The starting design is a 75-residue, three-helix minibinder against an HPr family phosphocarrier protein from Varibaculum. No experiments stand behind the structures or binding outcomes here; all are predictions.

Target sequence: MRPKTAFIIVSQSQTLARGVCEVVATLAPEVIVEPCGCHDEGLGTASQIVTTKVSELMEKMAEQDAIILMADFGAARLACQQVITDLGERSLRLGRGPLIEGTAAGAVAAAQGADLAEVLRSISAAAQFFPDEDAADILPPAPAMDPLAPRTVVYGGAEPLSARPAARLARIATGFDAQVTINDIDAGSVLALMGLKVQPGAELRIAAEGAESRRALDAVEAELSAPNAPESQEIATRQQAEPQAAGQPGEALDHTASAELIKRIGVGPLPVSLEK

Starting design: DIYDEIDDIMNRRMDELEEYNIDGVDPDILRIFMKAYNQMRRIMKENPGDEKLLKEYFDLFEEVFDWFLEILKDL

Structure prediction before any mutation:
């Protein structure tokens, strides 16, 4: 049986990309895993290098076969995203997982005959391959999580929720093992948060689910109530601090229109796109 | 065509990043920016003829880009 998914390892270090390929070749020798170094190249040149590598590999594969780009970080990851956007191929995807562990998990799944969707899920799941044994021995077990009741928070910023405060909020929200929403919008999504057009004094509904949902809600509530407050650790320690400030009610935003847009752009796991 | 204008500007914006050390930025900040970029591209792909929506969200994306660029300049 021939694997129908191939991998390209994109990194600013060709040596690192080759190293990942060598590791994976031990685990899944029948799967094509090729390096693509964009050493010391800018984003435009890196995108051209990745495009060329994709094109070369596609010439060796059946039209229905898939290619997954795996990137370490920085310019390599941005270049991969740009190439995927530019080419628009249904069978070209970005692997959303750790570089080594994700590629290994994805390649093993591909070697076992998994389809593209299953391979992508295996890559994403690999993010959980940190030392669970050591973590469980040191940290108390996470309690069974009941859903937390949503909270209402008045936005205490002096300025609208623009790029800088939204980015700070998103960084706080994504720092926890929890999914946080604000007015049903993913709190990790800066563009979507800005689309809510939150003004000083606006009422916001926040919710969270996950192992750290209470800590995440406390931190997000504190940041929304008093933007520019001290670091998140201090915010978590001060969760019984001042009552939420009563500001003037902000102008009502058209949250319905923003929520419809968020549904259309797929906040959360992205569906597999059909071929253009 | 507003779509083509936005697409052209976004491509030029990505070219501007070539002057900076993107690999020196906090990975969390990079992930936040990448998510915003992907969301803007998805809005464009799914709503190519909705000029009001495209202009509204492109303006917001430009604010995100400026925020990211300021961080890069401080590295």
């Amino acid at each position: 049986m021939r694997p129908k998914t191939a991998f390209i390892i994109v990194s600013q270090s060709q040596t690192l990309a080759r190293g990942v390929c060598e590791v994976v070749a031990t685990l899944a020798p029948e799967v094509i895993v090729e390096p693509c170094g964009c050493h010391d190249e800018g984003l435009g040149t890196a995108s051209q290098i990745v495009t060329t590598k994709v094109s070369e590999l596609m010439e060796k594969m059946a039209e229905q076969d898939a290619i997954i780009l795996m990137a370490d970080f920085g310019a390599a990851r941005l270049a991969c995203q740009q190439v995927i956007t530019d080419l628009g191929e249904r069978s070209l995807r970005l692997g959303r997982g750790p570089l080594i562990e994700g590629t290994a998990a994805g390649a093993v799944a591909a070697a076992q005959g998994a389809d593209l969707a299953e391979v992508l899920r295996s890559i994403s799941a690999a993010a959980q391959f940190f030392p669970d044994e050591d973590a469980a021995d040191i940290l108390p077990p996470a309690p069974a999580m009941d859903p937390l009741a949503p909270r209402t928070v008045v936005y205490g910023g002096a300025e609208p929720l623009s790029a800088r405060p939204a980015a700070r909020l998103a960084r706080i929200a994504t720092g926890f093992d929890a999914q946080v929403t604000i007015n049903d919008i993913d709190a990790g999504s800066v563009l979507a948060l800005m689309g809510l057009k939150v003004q000083p004094g606006a009422e916001l509904r926040i919710a969270a689910e996950g192992a750290e949902s209470r800590r995440a809600l406390d931190a997000v509530e504190a940041e929304l109530s008093a933007p520019n407050a001290p670091e998140s650790q201090e915010i978590a320690t001060r969760q019984q601090a001042e009552p939420q400030a009563a500001g003037q009610p902000g102008e009502a935003l058209d949250h319905t229109a923003s929520a419809e847009l968020i549904k259309r752009i797929g906040v959360g796991p992205l569906p597999v796109s059909l071929e253009k | 065509d507003i779509y083509d204008e936005i697409d052209d500007i976004m491509n030029r914006r990505m070219d501007e990043l070539e002057e900076y050390n993107i690999d020196g930025v906090d990975p969390d900040i990079l992930r936040i920016f990448m998510k915003a970029y992907n969301q803007m591209r998805r809005i464009m792909k799914e709503n190519p003829g909705d000029e009001k929506l495209l202009k509204e969200y492109f303006d917001l994306f430009e604010e995100v880009f400026d925020w990211f660029l300021e961080i890069l300049k401080d590295l």

Binder helix 1 and the following loop sit by target G42 to G44, Q12 and L78. Helix 2 runs past target L78, R171 and G188 to L191, while helix 3 covers target M194, G195 and A167. Binder D26, K35, E56 and E70 form salt bridges with target R171, D186, K197 and R164, respectively. Each trial modifies the reference, meaning the best design so far.

## Trial 1: A36F, Y57L

Binder A36 in helix 2 grazes target L191, and Y57 in helix 3 rests on target L191 and G195. Relative to the reference, A36F with Y57L greatly weakens the predicted association. No reliable pose emerges. Crowding at 36 or lost packing at 57 could be responsible, and neither substitution is kept.

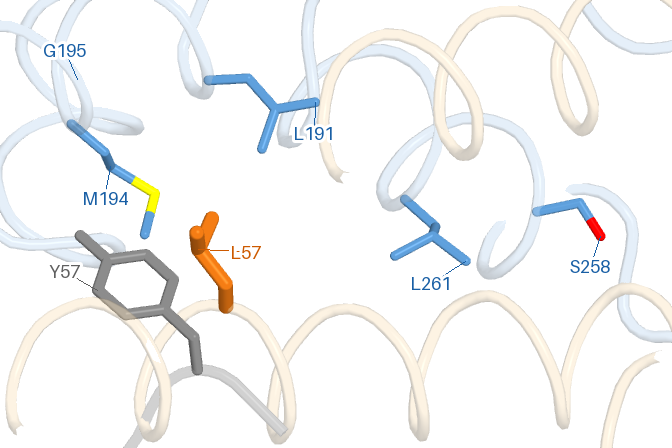
Y57L near target L191 and G195, with the old side chain gray, the new one orange and target residues blue. These views use one predicted model apiece and draw its polar contacts as dashes; the text follows the consensus of the predictions, so the two can differ.

## Trial 2: F33A, K35G, Y37F

In helix 2, F33 has no lasting target contact, K35 pairs with target D186, and Y37 brushes target Q82. If we introduce F33A, K35G and Y37F, we see much looser predicted binding. The pose shifts, and none of the new residues holds a contact. Losing the salt bridge may matter, as may glycine's tendency to destabilize helices. The reference stands.

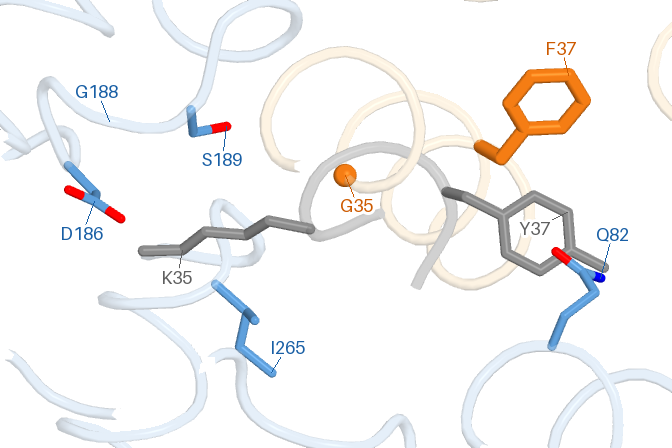
K35G and Y37F near target D186, S189 and Q82.

## Trial 3: L17P, R42G, E70N

Binder L17 (helix 1) grazes target L43, R42 (helix 2) lies against target L270, and E70 (helix 3) pairs with target R164. The prediction is that L17P, R42G and E70N together greatly weaken binding. The binder docks differently, with all three positions disengaged. Proline and glycine may disrupt their helices, compounding the lost charge pair. All are dropped.

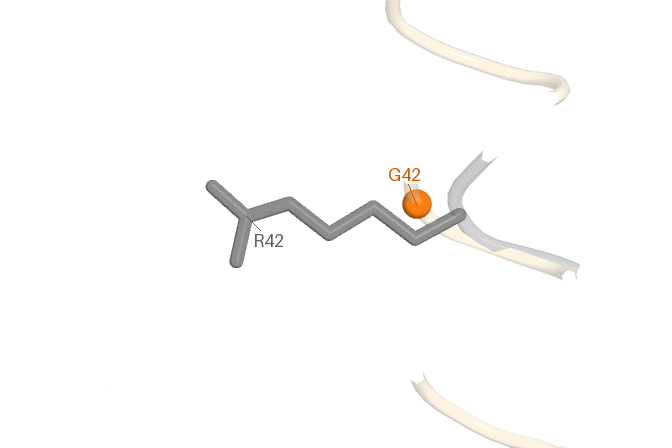
R42G, with the old binder overlaid on the new pose and no target residue near enough to draw.

## Trial 4: E18G, Y57I, L60Y

E18 in helix 1 hydrogen-bonds to the backbone of target G44, while Y57 and L60 in helix 3 cover target L191, G195 and M194. The effect of E18G, Y57I and L60Y on predicted binding is a large reduction. No convincing pose remains, perhaps because two separate patches are disturbed at once. Nothing carries forward.

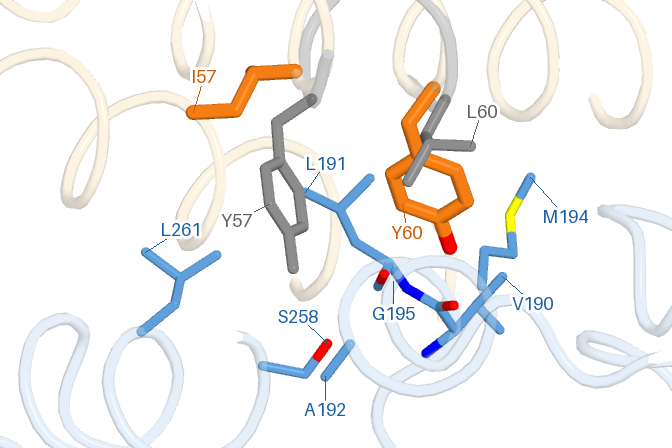
L60Y and Y57I overlaid on the earlier pose, near target L191, M194 and G195.

## Trial 5: L60F

Binder L60 rests against target M194. Relative to the reference, L60F alone sharply weakens the modelled association. The binder cannot be placed reliably, suggesting that a rigid aromatic ring fits poorly beside that methionine. Leucine stays.

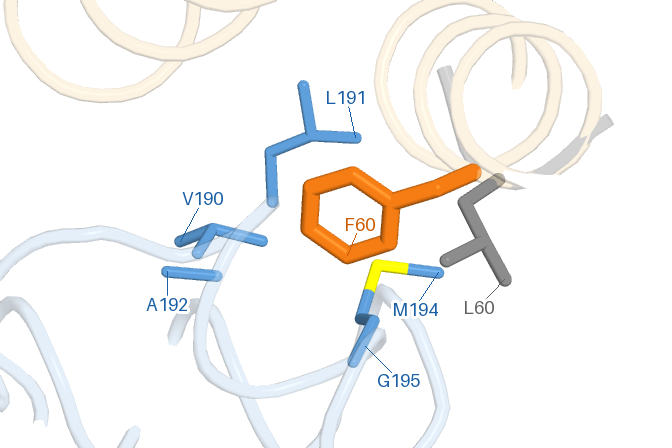
L60F overlaid on the earlier pose, near target L191 and M194.

## Trial 6: Q39A, L53E, L60R

Q39 in helix 2 hydrogen-bonds to target S189, and binder L53 and L60 touch target L261 and M194, respectively. With Q39A, L53E and L60R, we see far looser computed binding. There is no dependable pose. Losing a hydrogen bond while charging two nonpolar contacts may be too costly, and the set is discarded.

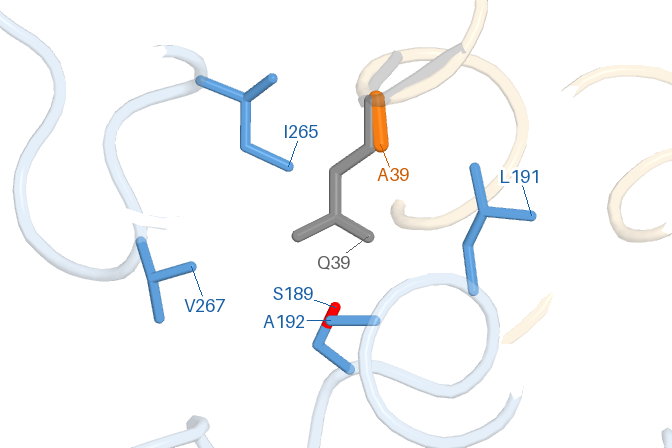
Q39A overlaid on the earlier pose, near target S189, I265 and V267.

## Trial 7: I32L

I32 in helix 2 nestles against target A170, R171 and V190. The prediction is that I32L strengthens binding. Leucine meets the same three residues in a shifted pose, although binder M40, R42 and Y57 lose contact with target L191, L270 and G195, respectively. The contacts do not explain the gain; leucine's shape or greater helix propensity might. This becomes the reference.

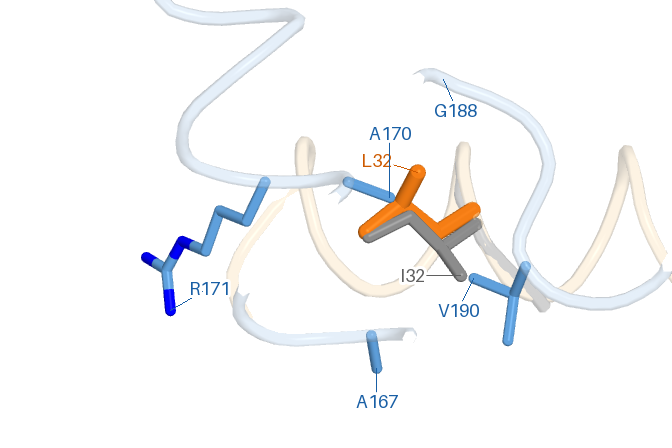
I32L beside target A170, R171 and V190.

## Trial 8: N47D, L60D

Binder loop residue N47 brushes target L261, and binder L60 lies on target M194. The predicted effect of N47D with L60D, judged against the reference, is roughly neutral. D47 makes no stable contact, while D60 retains target M194 and pairs with target K197. As the pose shifts, binder E56 loses its own bridge to that lysine, so one charge pair may simply replace another. Neither substitution is kept.

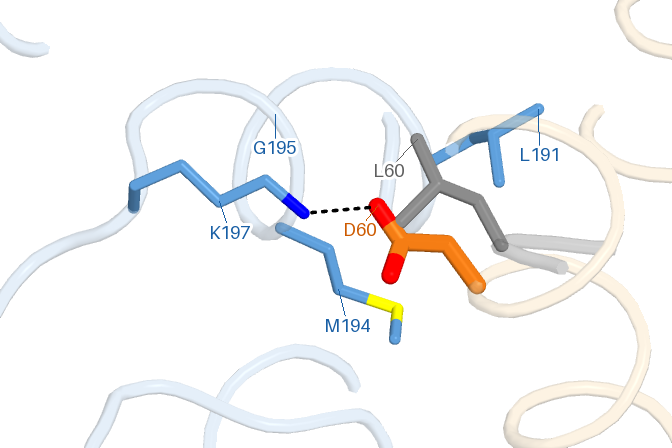
L60D beside target M194 and K197.

## Trial 9: N38Q

N38 in helix 2 has no persistent target contact. Relative to the reference, N38Q leaves the predicted association about the same. The longer glutamine reaches target Q81 and hydrogen-bonds to it, but such a bond may gain little over bonding to water. Asparagine stays.

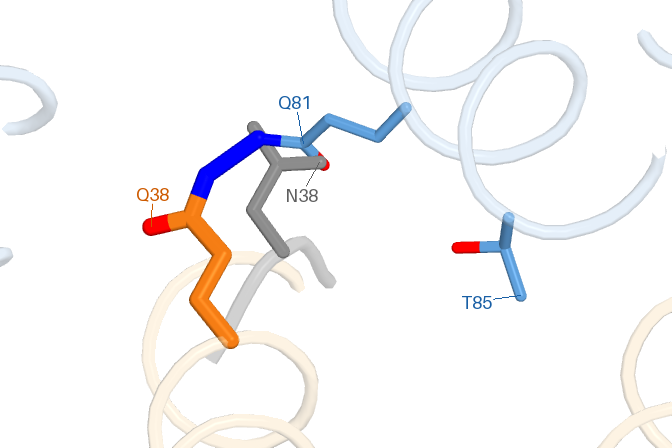
N38Q near target Q81 and T85.

## Trial 10: N38I, K52E

Neither binder N38 nor K52 in helix 3 steadily engages the target. If we introduce N38I and K52E, we see looser predicted binding. I38 meets target L16 in a different pose, and E52 remains unengaged. An exposed hydrophobic side chain may encourage a poorer docking arrangement, though the charge reversal could also contribute. Both are dropped.

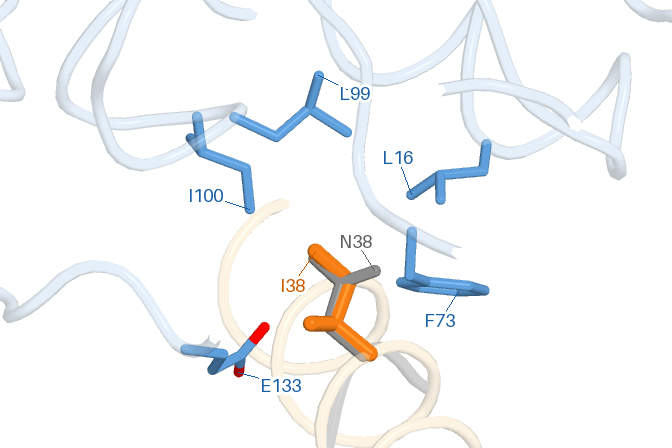
N38I near target L16 and F73, with the old binder overlaid on the new pose.

## Trial 11: D4K, Q39E, E46R

D4 in helix 1 has no regular target partner. In helix 2, Q39 contacts target S189 and I265, and E46 skims target R264 and I265. D4K, Q39E and E46R together are expected to strengthen binding. In a shifted pose, E39 keeps the hydrogen bond to target S189 and leans on target V267. K4 stays unengaged and R46 makes only glancing contact. The altered charge distribution may help, but no single substitution can be credited. All three enter the reference.

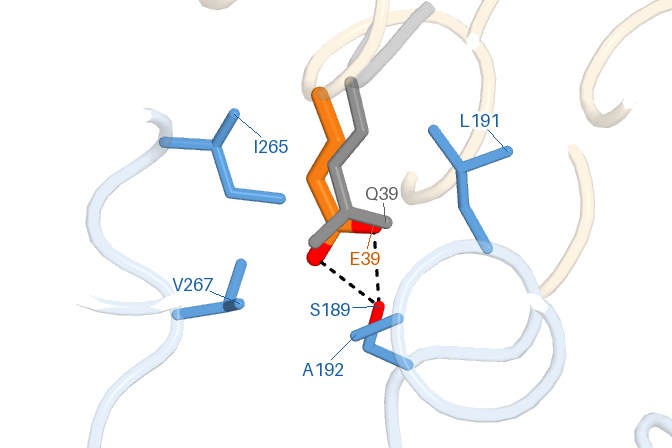
Q39E beside target S189, I265 and V267.

## Trial 12: L60K, V64I

L60 and V64, a turn apart on helix 3, both touch target M194. The effect of L60K with V64I on computed binding is an improvement. Both keep that contact, with K60 adding target G195 and I64 adding target V190 and L191. Isoleucine's extra carbon and lysine's flexible stem plausibly cover this nonpolar patch more fully, though their shares cannot be separated. Both carry forward.

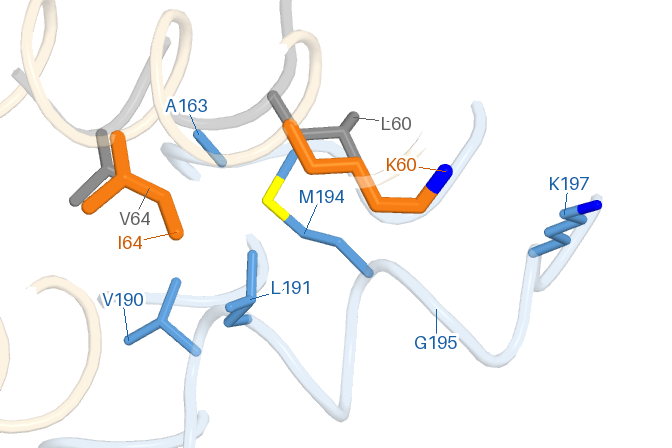
V64I and L60K near target V190, L191, M194 and G195.

## Trial 13: E18V, E39Q

Binder E18 shares a backbone hydrogen bond with target G44 but lies near the like-charged target D86. Binder E39 bonds to target S189. Relative to the reference, E18V with E39Q greatly weakens the predicted association. Q39 keeps its hydrogen bond, while V18 leaves target G44 and only grazes target A252 in a shifted pose. Since earlier references carry Q39, valine is the likelier cause, though it is not tested alone. The reference stands.

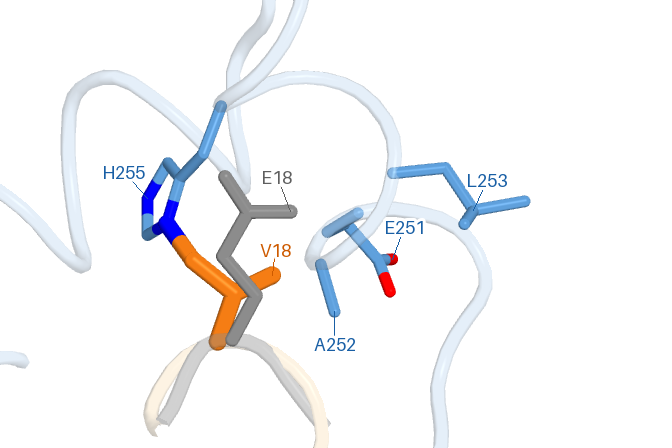
E18V near target A252 and L253, with the old binder overlaid on the new pose.

## Trial 14: E39P, Y57R

Binder E39 contacts target S189 and V267, and binder Y57 covers target L191 and G195. With E39P and Y57R, we see much looser modelled binding. No trustworthy pose results. Proline may kink helix 2, and arginine may suit the nonpolar patch poorly. Neither is retained.

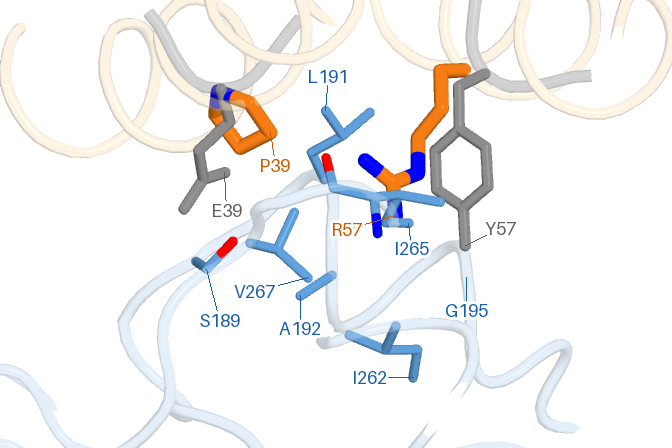
E39P and Y57R overlaid on the earlier pose, near target S189, L191 and G195.

## Trial 15: I29D

I29, early in helix 2, lies against target R171. The prediction is that I29D leaves binding essentially unchanged. Aspartate forms a salt bridge with that arginine, which binder D28 now also touches, while binder I22 loses target L43 as the pose shifts. These gains and losses may cancel. Isoleucine stays.

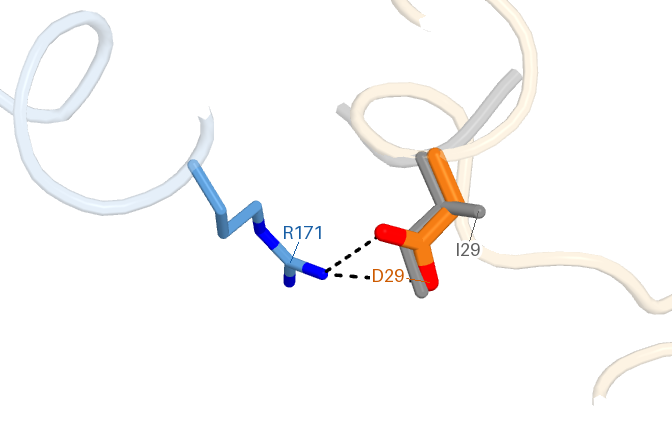
I29D beside target R171, with the old binder overlaid on the new pose.

## Final design and target preferences

The best design comes from trial 12 and carries D4K, I32L, Q39E, E46R, L60K and V64I. It is predicted to bind far better than the start, with a confidently modelled interface.

Final sequence: DIYKEIDDIMNRRMDELEEYNIDGVDPDILRLFMKAYNEMRRIMKRNPGDEKLLKEYFDKFEEIFDWFLEILKDL

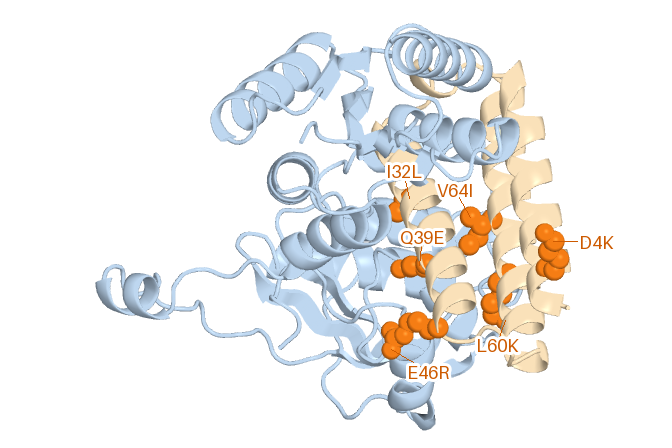
The final complex, with the target pale blue, the binder pale orange and side chains that differ from the start as orange spheres.

The predictions favor a nonpolar center, with binder L32 against target A170, R171 and V190, and binder Y57 and I64 over the target's V190 to G195 patch. Binder position 60 accepts leucine and, alongside other substitutions, lysine or aspartate.

Around that center, the favored design pairs binder D26, K35, E56 and E70 with opposite charges, and hydrogen-bonds binder E18, D23 and E39 to target G44, Q12 and S189, respectively. Extra polar contacts from binder positions 29 and 38 bring no clear predicted gain.

The clearest thing to avoid in the binder is phenylalanine at 60. The predictions also disfavor replacing E18 or Y57 and putting proline or glycine in the helices, although that evidence comes only from combined substitutions.